Reading a Nanobody Interface: Worked Problems on a Bacterial Histidine Kinase

The surface covered here is a helical face of a bacterial histidine kinase, possibly one domain of the full protein. Two helices and a short loop offer greasy patches ringed by acidic side chains. The binder is a nanobody, which reaches this face with its three CDR loops and some framework residues. All structures and effects below come from computation; none was measured in an experiment.

Target, histidine kinase: MLATLQHHASAINWQQLLSEIISSFDCTTGTIHFLDKDSGMLKLKAQQGIPEFLVPKLSEIPIGKGMAGIAAERKEPVEMCNLQTDNSGVARPAAKETKVEGSIAVPMLLKGNLYGTLGIAKPVPYDFTKEEQNSLMQIGEEMSRYIQEHATAGSSSV

Starting nanobody: QVQLVESGGGLVQAGGSLRLSCAASRRNKVLLTTAWFRQAPGKEREFVAKIENIGGATTYGDSVKGRFTISRDNAEYLVYLQMDSLKPEDTAVYYCAAATKPPRGTSPEEFDYWGQGTQVTVSS

Here is the predicted structure of the unmutated complex.
Amino acid sequence: MLATLQHHASAINWQQLLSEIISSFDCTTGTIHFLDKDSGMLKLKAQQGIPEFLVPKLSEIPIGKGMAGIAAERKEPVEMCNLQTDNSGVARPAAKETKVEGSIAVPMLLKGNLYGTLGIAKPVPYDFTKEEQNSLMQIGEEMSRYIQEHATAGSSSV
Amino acid sequence: QVQLVESGGGLVQAGGSLRLSCAASRRNKVLLTTAWFRQAPGKEREFVAKIENIGGATTYGDSVKGRFTISRDNAEYLVYLQMDSLKPEDTAVYYCAAATKPPRGTSPEEFDYWGQGTQVTVSS
Repeated sequence: MLATLQHHASAINWQQLLSEIISSFDCTTGTIHFLDKDSGMLKLKAQQGIPEFLVPKLSEIPIGKGMAGIAAERKEPVEMCNLQTDNSGVARPAAKETKVEGSIAVPMLLKGNLYGTLGIAKPVPYDFTKEEQNSLMQIGEEMSRYIQEHATAGSSSV
Repeated sequence: QVQLVESGGGLVQAGGSLRLSCAASRRNKVLLTTAWFRQAPGKEREFVAKIENIGGATTYGDSVKGRFTISRDNAEYLVYLQMDSLKPEDTAVYYCAAATKPPRGTSPEEFDYWGQGTQVTVSS
């Protein structure tokens, strides 16, 4: 008998998960940010559909700023039917440069503790339903659970 | 919505091998746990194996541990059950099941979506 092979429970491919989420919700664009506890910043972990020249502008986001930062601060979804027409100041200028319209950011929470944010968007106006928001929140919770359980094990490069 | 379709069932001699596949289609959902269950005639559904999307952790039923391997192809969104060293007692309809919230346990009631099943028959 060959050895039991269960532990390719190796580092999760966050880019692959993000791509699956984007596809499932009929979106084109998305981001995953992890909360860096030392700096208090949301740091970009994965992205799809962001023009390369804009990635540095979205790579570190303060809590309370932009859709991701506000979702993290409020610990609840932040959505915008059309990001391009937003006058509230919630969307940062770099986000508007992505040309997306229907947008949502959800906090990644486990037992009320913040681990990061998950954002998705599409180039047409769209109101995300409560069911869609709840699905994204649940995905974020499971991502947070994984991060909590593997924080020290994830010290190797990805 | 979610549809699960099993394939790969059939007739095999004891000691042989078979590979089952589960294909999922879904909209506005991500399946975070996928599992295999089986049901022999006159018996209740028995947990076989499950795999978590995030992190890839696996769990096996006692009766198949060491002989069966569950795996996931993330690019194809397929979940496989490799069944080796098959015994006549493995004869059953095998069902793919899935959940959008990872179950804490292995009861059928914890899984929201089910395929129609594929027959596996192991002859002596």

Numbering runs sequentially along each chain shown. In the starting model, the binder's R26 and R72 form salt bridges with target E20. CDR1 lies along S24, F25 and E132, with V30 against I21 and I139. In CDR2, I54 sits among I12, L17, M143 and Y146, while CDR3 meets Q138 and E142. Each mutant below is built on the working design, which at first is the starting nanobody.

Problem 1. The mutations are N28->D and V30->N, both in CDR1. N28 bonds to S24 through its backbone, hydrogen-bonds to E132 and touches F25; V30 rests on I21 and I139. Describe the change in predicted affinity resulting from the pair. Solution. Predicted affinity falls, by a wide margin, and the working design stays as it was. The model places neither new side chain reliably, so no new contacts can be read. A likely reason is that D28 brings negative charge towards acidic E132, while N30 puts a polar group against a greasy patch.

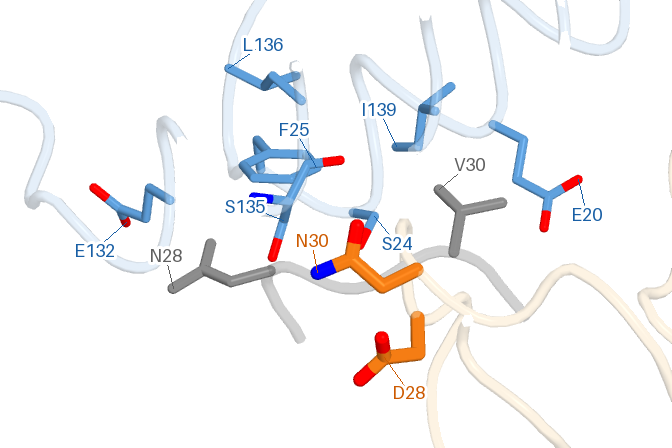
Close-up of N28->D and V30->N laid onto the earlier design's pose, old side chains gray, new ones orange and target residues blue, including S24, E132 and I139. Throughout, dashed lines are the polar contacts of just the one model drawn; the discussion ignores those that don't recur across predictions.

Problem 2. The mutations are N28->L and K29->R, neighbours in CDR1. N28 has the contacts just described; K29 bonds to S24 through its backbone and forms a salt bridge with E131. In the computational model, does the pair tighten or loosen the complex with the target? Solution. It loosens the complex greatly, and neither mutation is kept. Again the modelled pose is too uncertain to show new contacts. Leucine cannot replace asparagine's side-chain hydrogen bond to E132, which probably contributes; K29->R keeps the positive charge, so its part is unclear.

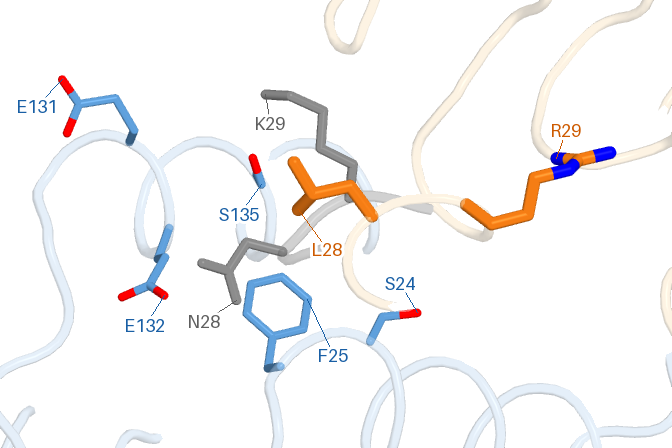
Close-up of N28->L and K29->R with target residues S24, F25, E131 and E132.

Problem 3. The mutations are R27->S in CDR1 and T100->K in CDR3. R27 only grazes S24 and D26, while T100 bonds to Q138 through its backbone. Can this mutant out-bind the working design? Solution. No, it is predicted to fall far short, and the working design is unchanged. Neither new residue has a dependable position. One possible factor is that S27 gives up a positive charge near acidic D26, but the two mutations are not separated.

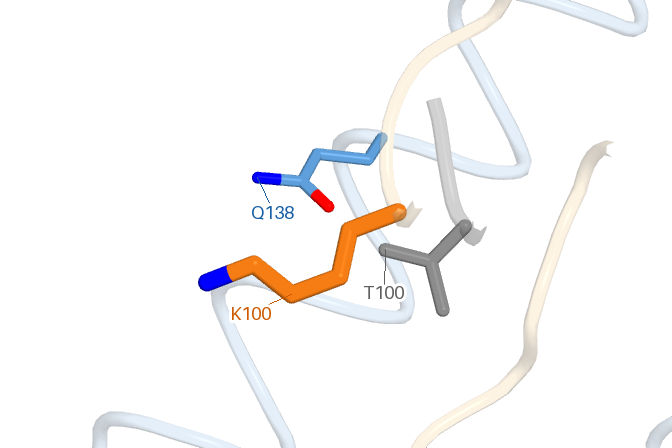
Close-up of T100->K beside target residue Q138.

Problem 4. The mutations are N53->W in CDR2 and T100->R in CDR3. N53 hydrogen-bonds to E20, and T100 makes its backbone bond to Q138. Judge the mutant: does binding to the target drop? Solution. No, predicted binding holds about steady, and the mutations are not carried forward. W53 keeps the bond to E20 and also covers L17, I21 and I139, while R100 forms a salt bridge with E131. The pose shifts, however, and N28 loses its contact with F25, its hydrogen bond to E132 and its paired backbone bond with S24. The gains and losses plausibly offset each other.

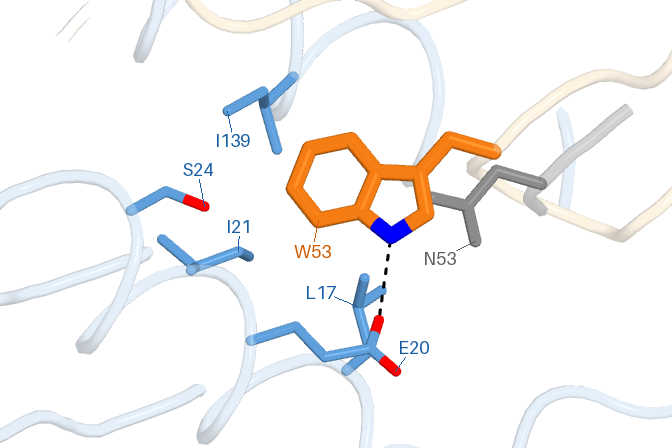
Close-up of N53->W with target residues L17, E20, I21, S24 and I139.

Problem 5. The mutations are N53->W again, now with T100->E. The old residues hold E20 and Q138 as before. Is this mutant predicted to be better, worse, or the same as the working design for binding the target? Solution. About the same, so the working design stands. W53 now lies against E20 alone, and E100 makes only slight contact with Q138. K29 loses its backbone bond to S24, and V30 its contact with I21. The broad tryptophan surface may make up for these losses.

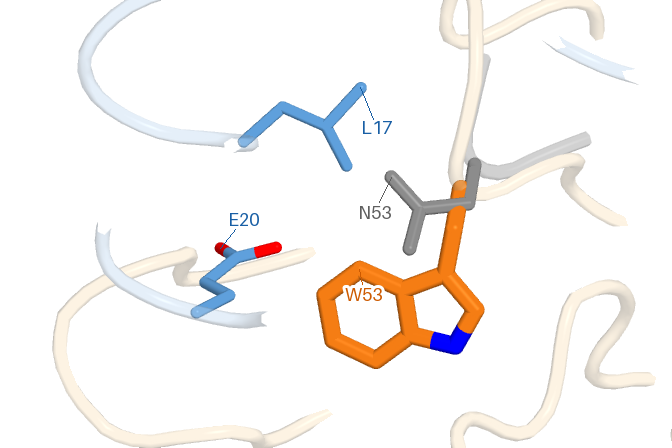
Close-up of N53->W with target residues L17 and E20.

Problem 6. The mutations are G55->S in CDR2 and T100->P in CDR3. G55 lightly brushes A9, I12 and Y146; T100 bonds to Q138 through its backbone. Describe the change in predicted affinity resulting from the pair. Solution. Predicted affinity falls sharply, and both mutations are dropped. S55 does gain contact with Y146, but P100 is left with a faint touch on Q138. Proline is rigid, so it may disturb the shape of CDR3.

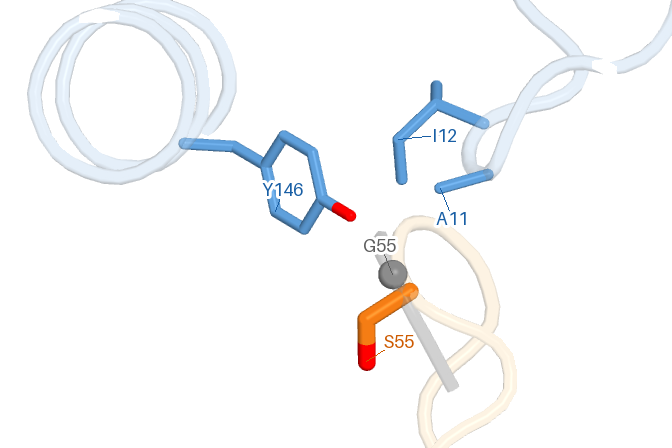
Close-up of G55->S with target residues A11, I12 and Y146.

Problem 7. The mutations are R27->N in CDR1 and K101->I in CDR3. R27 grazes S24 and D26, and K101 lies against Q138. In the computational model, does the pair tighten or loosen the complex? Solution. It loosens the complex by a wide margin, and the working design remains. The pose shifts, neither N27 nor I101 keeps a lasting contact with the target, and K29 loses its salt bridge with E131. Both mutations remove positive charge from a binder facing an acidic surface, which likely hurts.

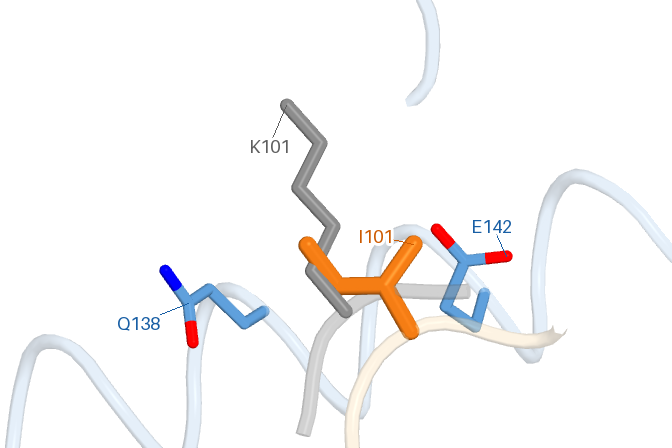
Close-up of K101->I with target residues Q138 and E142.

Problem 8. The mutations are R27->V and V30->I, both in CDR1. R27 has its light contacts with S24 and D26; V30 rests on I21 and I139. Can this mutant out-bind the working design? Solution. No, it is predicted to fall far short, and nothing is carried forward. The new side chains cannot be placed with confidence. Isoleucine is as greasy as valine but larger, so a tight fit at position 30 is one possible reason; the loss of charge at position 27 is another.

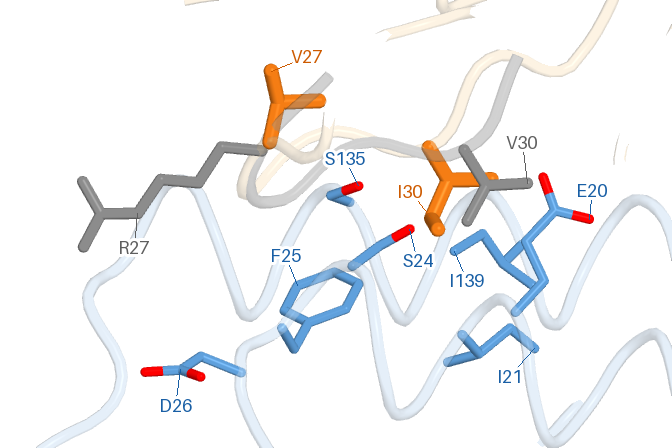
Close-up of R27->V and V30->I with target residues including I21, S24, D26 and I139.

Problem 9. The mutations are N28->T and K29->R in CDR1. N28 holds S24, F25 and E132, and K29 holds S24 and E131. Judge the mutant: does binding to the target drop? Solution. Yes, predicted binding drops greatly, and the working design is kept. R29 preserves the salt bridge with E131, but T28 retains only a weak touch on S24. Elsewhere L32 gains Q138, while N53 loses its bond to E20 and N74 its contact with Q16. The lost asparagine contacts probably matter more than the preserved charge.

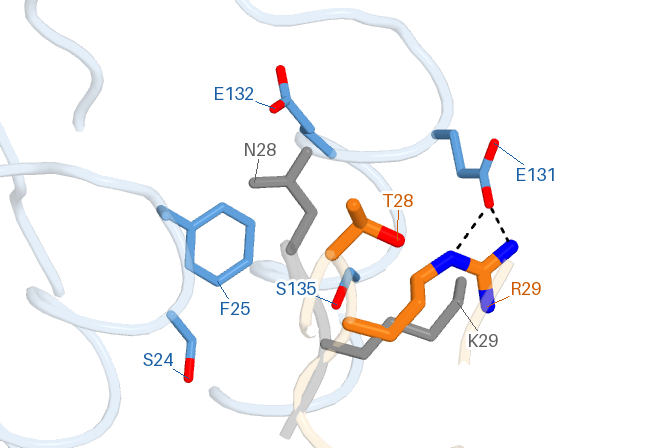
Close-up of N28->T and K29->R with target residues S24, F25, E131, E132 and S135.

Problem 10. The mutations are R26->P in CDR1 and K101->Y in CDR3. R26 forms a salt bridge with E20; K101 lies against Q138. Is this mutant predicted to be better, worse, or the same as the working design? Solution. Much worse, and both mutations are discarded. No reliable pose emerges. Proline carries no charge to pair with E20, which is a likely part of the loss.

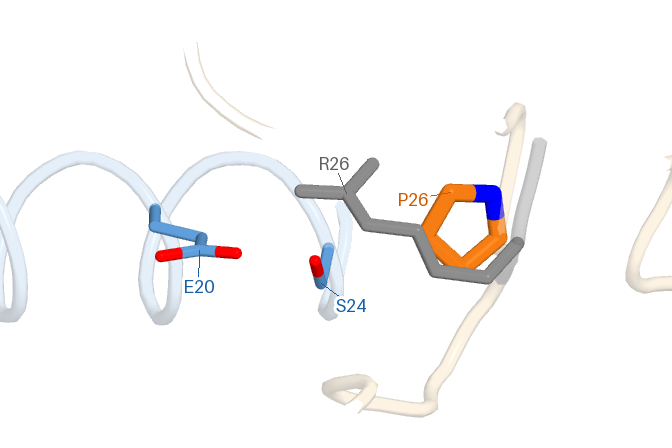
Close-up of R26->P with target residues E20 and S24.

Problem 11. The mutations are R27->I in CDR1 and N53->S in CDR2. R27 grazes S24 and D26, and N53 hydrogen-bonds to E20. Describe the change in predicted affinity resulting from the pair. Solution. Predicted affinity falls by a wide margin, and the working design is unchanged. The model cannot settle where the new residues sit. I27, being uncharged, is probably a poorer neighbour for D26 than arginine, though the share due to S53 is unknown.

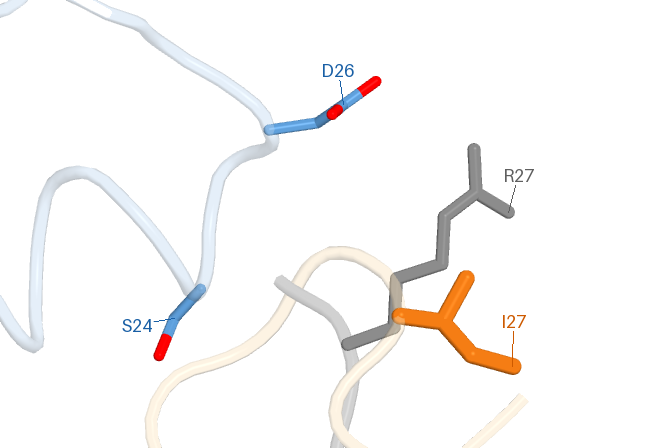
Close-up of R27->I with target residues S24 and D26.

Problem 12. The mutations are V30->P and L31->I in CDR1. V30 rests on I21 and I139; L31 has no lasting contact with the target. In the computational model, does the pair tighten or loosen the complex? Solution. It loosens the complex severely, so neither mutation is kept. The placement is again unreliable. Rigid proline may prevent CDR1 from adopting its usual shape.

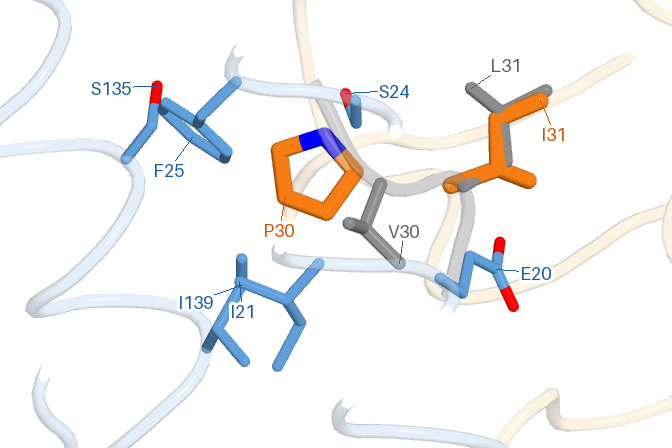
Close-up of V30->P and L31->I laid onto the earlier design's pose, with target residues including I21, F25 and I139.

Problem 13. The mutations are G55->E in CDR2 and P102->Y in CDR3. G55 brushes A9, I12 and Y146, and P102 sits against E142. Can this mutant out-bind the working design? Solution. Yes, it is predicted to, and both mutations enter the working design. The pose shifts: E55 settles on I12 and Y146, Y102 lightly meets I12 and E142, I54 reaches Q16, and K101 moves onto E142. There are costs too, since K29 loses its salt bridge with E131, N53 its bond to E20 and I54 its contact with E142, while R104 comes near the like-charged R145. E55 may help by offering a side chain where glycine has none, but the contacts do not fully explain the gain or divide it between the mutations.

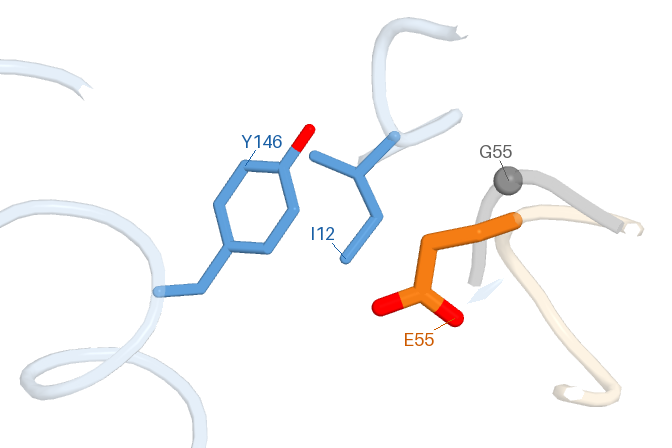
Close-up of G55->E, the old binder laid onto the new pose, with target residues I12 and Y146.

Problem 14. The mutations are V30->I in CDR1 and K101->G in CDR3. V30 rests on I21 and I139, and K101 now lies against E142. Judge the mutant: does binding to the target drop? Solution. Yes, predicted binding drops greatly, and the working design stays. No trustworthy contacts can be read. G101 has neither the length nor the charge to meet acidic E142, a probable contributor.

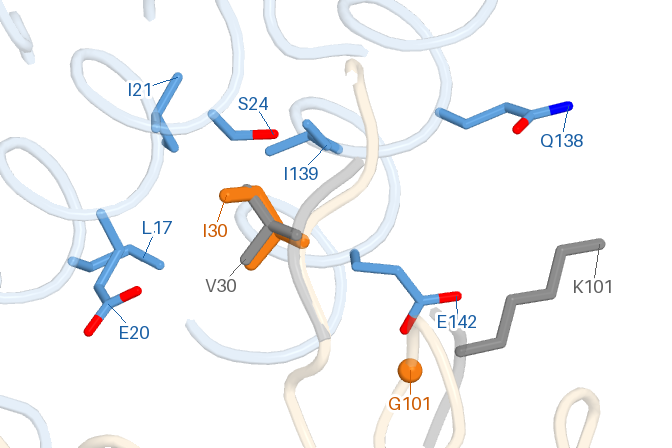
Close-up of V30->I and K101->G with target residues including I21, Q138, I139 and E142.

Problem 15. The mutations are K29->G in CDR1 and N53->L in CDR2. K29 bonds to S24 through its backbone, and N53 now only skims Q16. Is this mutant predicted to be better, worse, or the same as the working design? Solution. Much worse, and both mutations are rejected. The pose is uncertain. Glycine is flexible and may loosen the CDR1 loop, though the effect of L53 is not isolated.

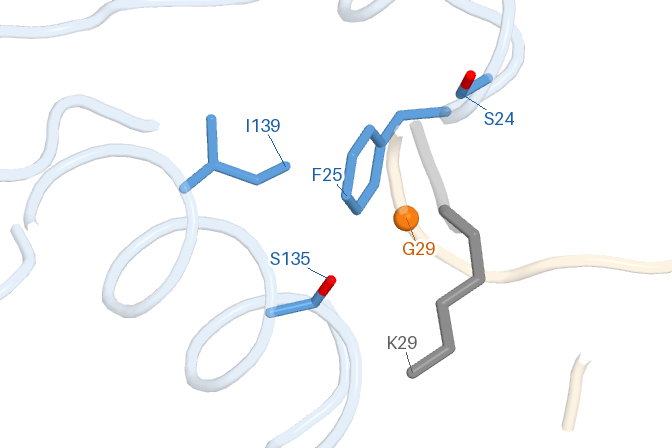
Close-up of K29->G with target residues S24, F25, S135 and I139.

Problem 16. The mutations are L32->R in CDR1 and I54->W in CDR2. L32 sits against E142; I54 touches I12, N13, Q16, L17 and E20. Describe the change in predicted affinity resulting from the pair. Solution. Predicted affinity rises, and both mutations join the working design. W54 covers I12, L17, E142 and M143, while R32 makes only slight contact with E142 and Y146. V30 also gains E20, and E55 gains S10. The large aromatic ring probably suits this greasy patch, although the pair is not separated.

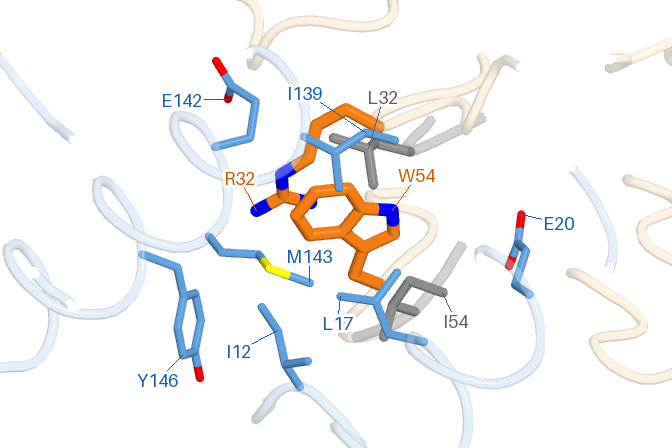
Close-up of L32->R and I54->W with target residues including I12, L17, E142, M143 and Y146.

Problem 17. The mutations are N28->R in CDR1 and T100->D in CDR3. N28 bonds to S24 and S135 through its backbone, hydrogen-bonds to E132 and touches F25; T100 hydrogen-bonds to Q138 through both backbone and side chain. In the computational model, does the pair tighten or loosen the complex? Solution. Neither; the predicted strength is about the same, and the working design is retained. R28 keeps its paired backbone bond with S24, its bond to S135 and its contacts with F25 and E132. D100 still touches Q138 but without the hydrogen bonds. R26 gains a bond to S23, and R32 gains contact with E142. Arginine's positive charge near E132 may help position 28 tolerate the change.

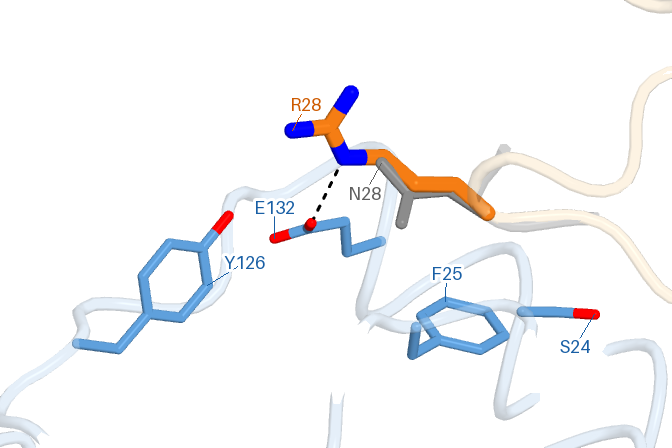
Close-up of N28->R with target residues S24, F25, Y126 and E132.

The best design overall is therefore the mutant from Problem 16, carrying L32->R, I54->W, G55->E and P102->Y. It is predicted to bind far better than the starting nanobody.

Final nanobody: QVQLVESGGGLVQAGGSLRLSCAASRRNKVLRTTAWFRQAPGKEREFVAKIENWEGATTYGDSVKGRFTISRDNAEYLVYLQMDSLKPEDTAVYYCAAATKYPRGTSPEEFDYWGQGTQVTVSS

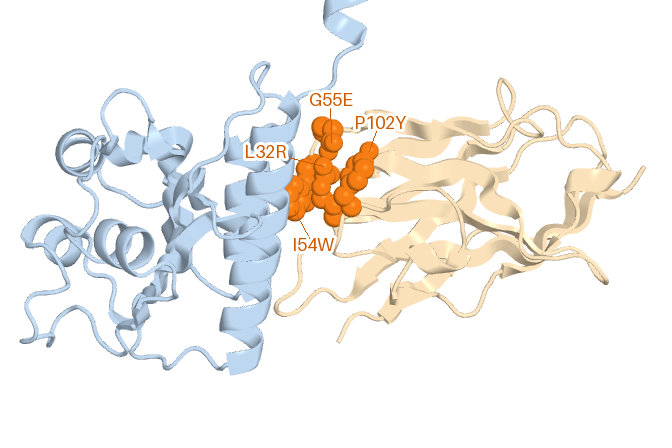
The whole final complex, target pale blue and binder pale orange, with the side chains that differ from the start as orange spheres.

What does this target want from a binder? The predictions favor positive charge facing its acidic rim: R26 and R72 both pair with E20, and every replacement tried at R26, R27 or K101 belongs to a mutant that fares far worse. At position 28, asparagine serves well; arginine is tolerated alongside T100->D, while aspartate, leucine and threonine appear only in losing pairs. Position 30 favors a small greasy side chain, valine, against I21 and I139; asparagine, isoleucine and proline all sit in failed pairs. Position 54 favors a broad aromatic over I12, L17 and M143, and position 55 favors glutamate beside S10, A11 and I12, though each arrived with a partner mutation.

Positions 53 and 100 look more forgiving. Tryptophan at 53 holds steady twice in the starting framework, and arginine, glutamate and aspartate at 100 each appear in a mutant that holds steady. Proline is best avoided at the positions tried, 26, 30 and 100, as is negative charge at 28. Because every mutant carries two mutations, these remain leanings of the model, not proven rules.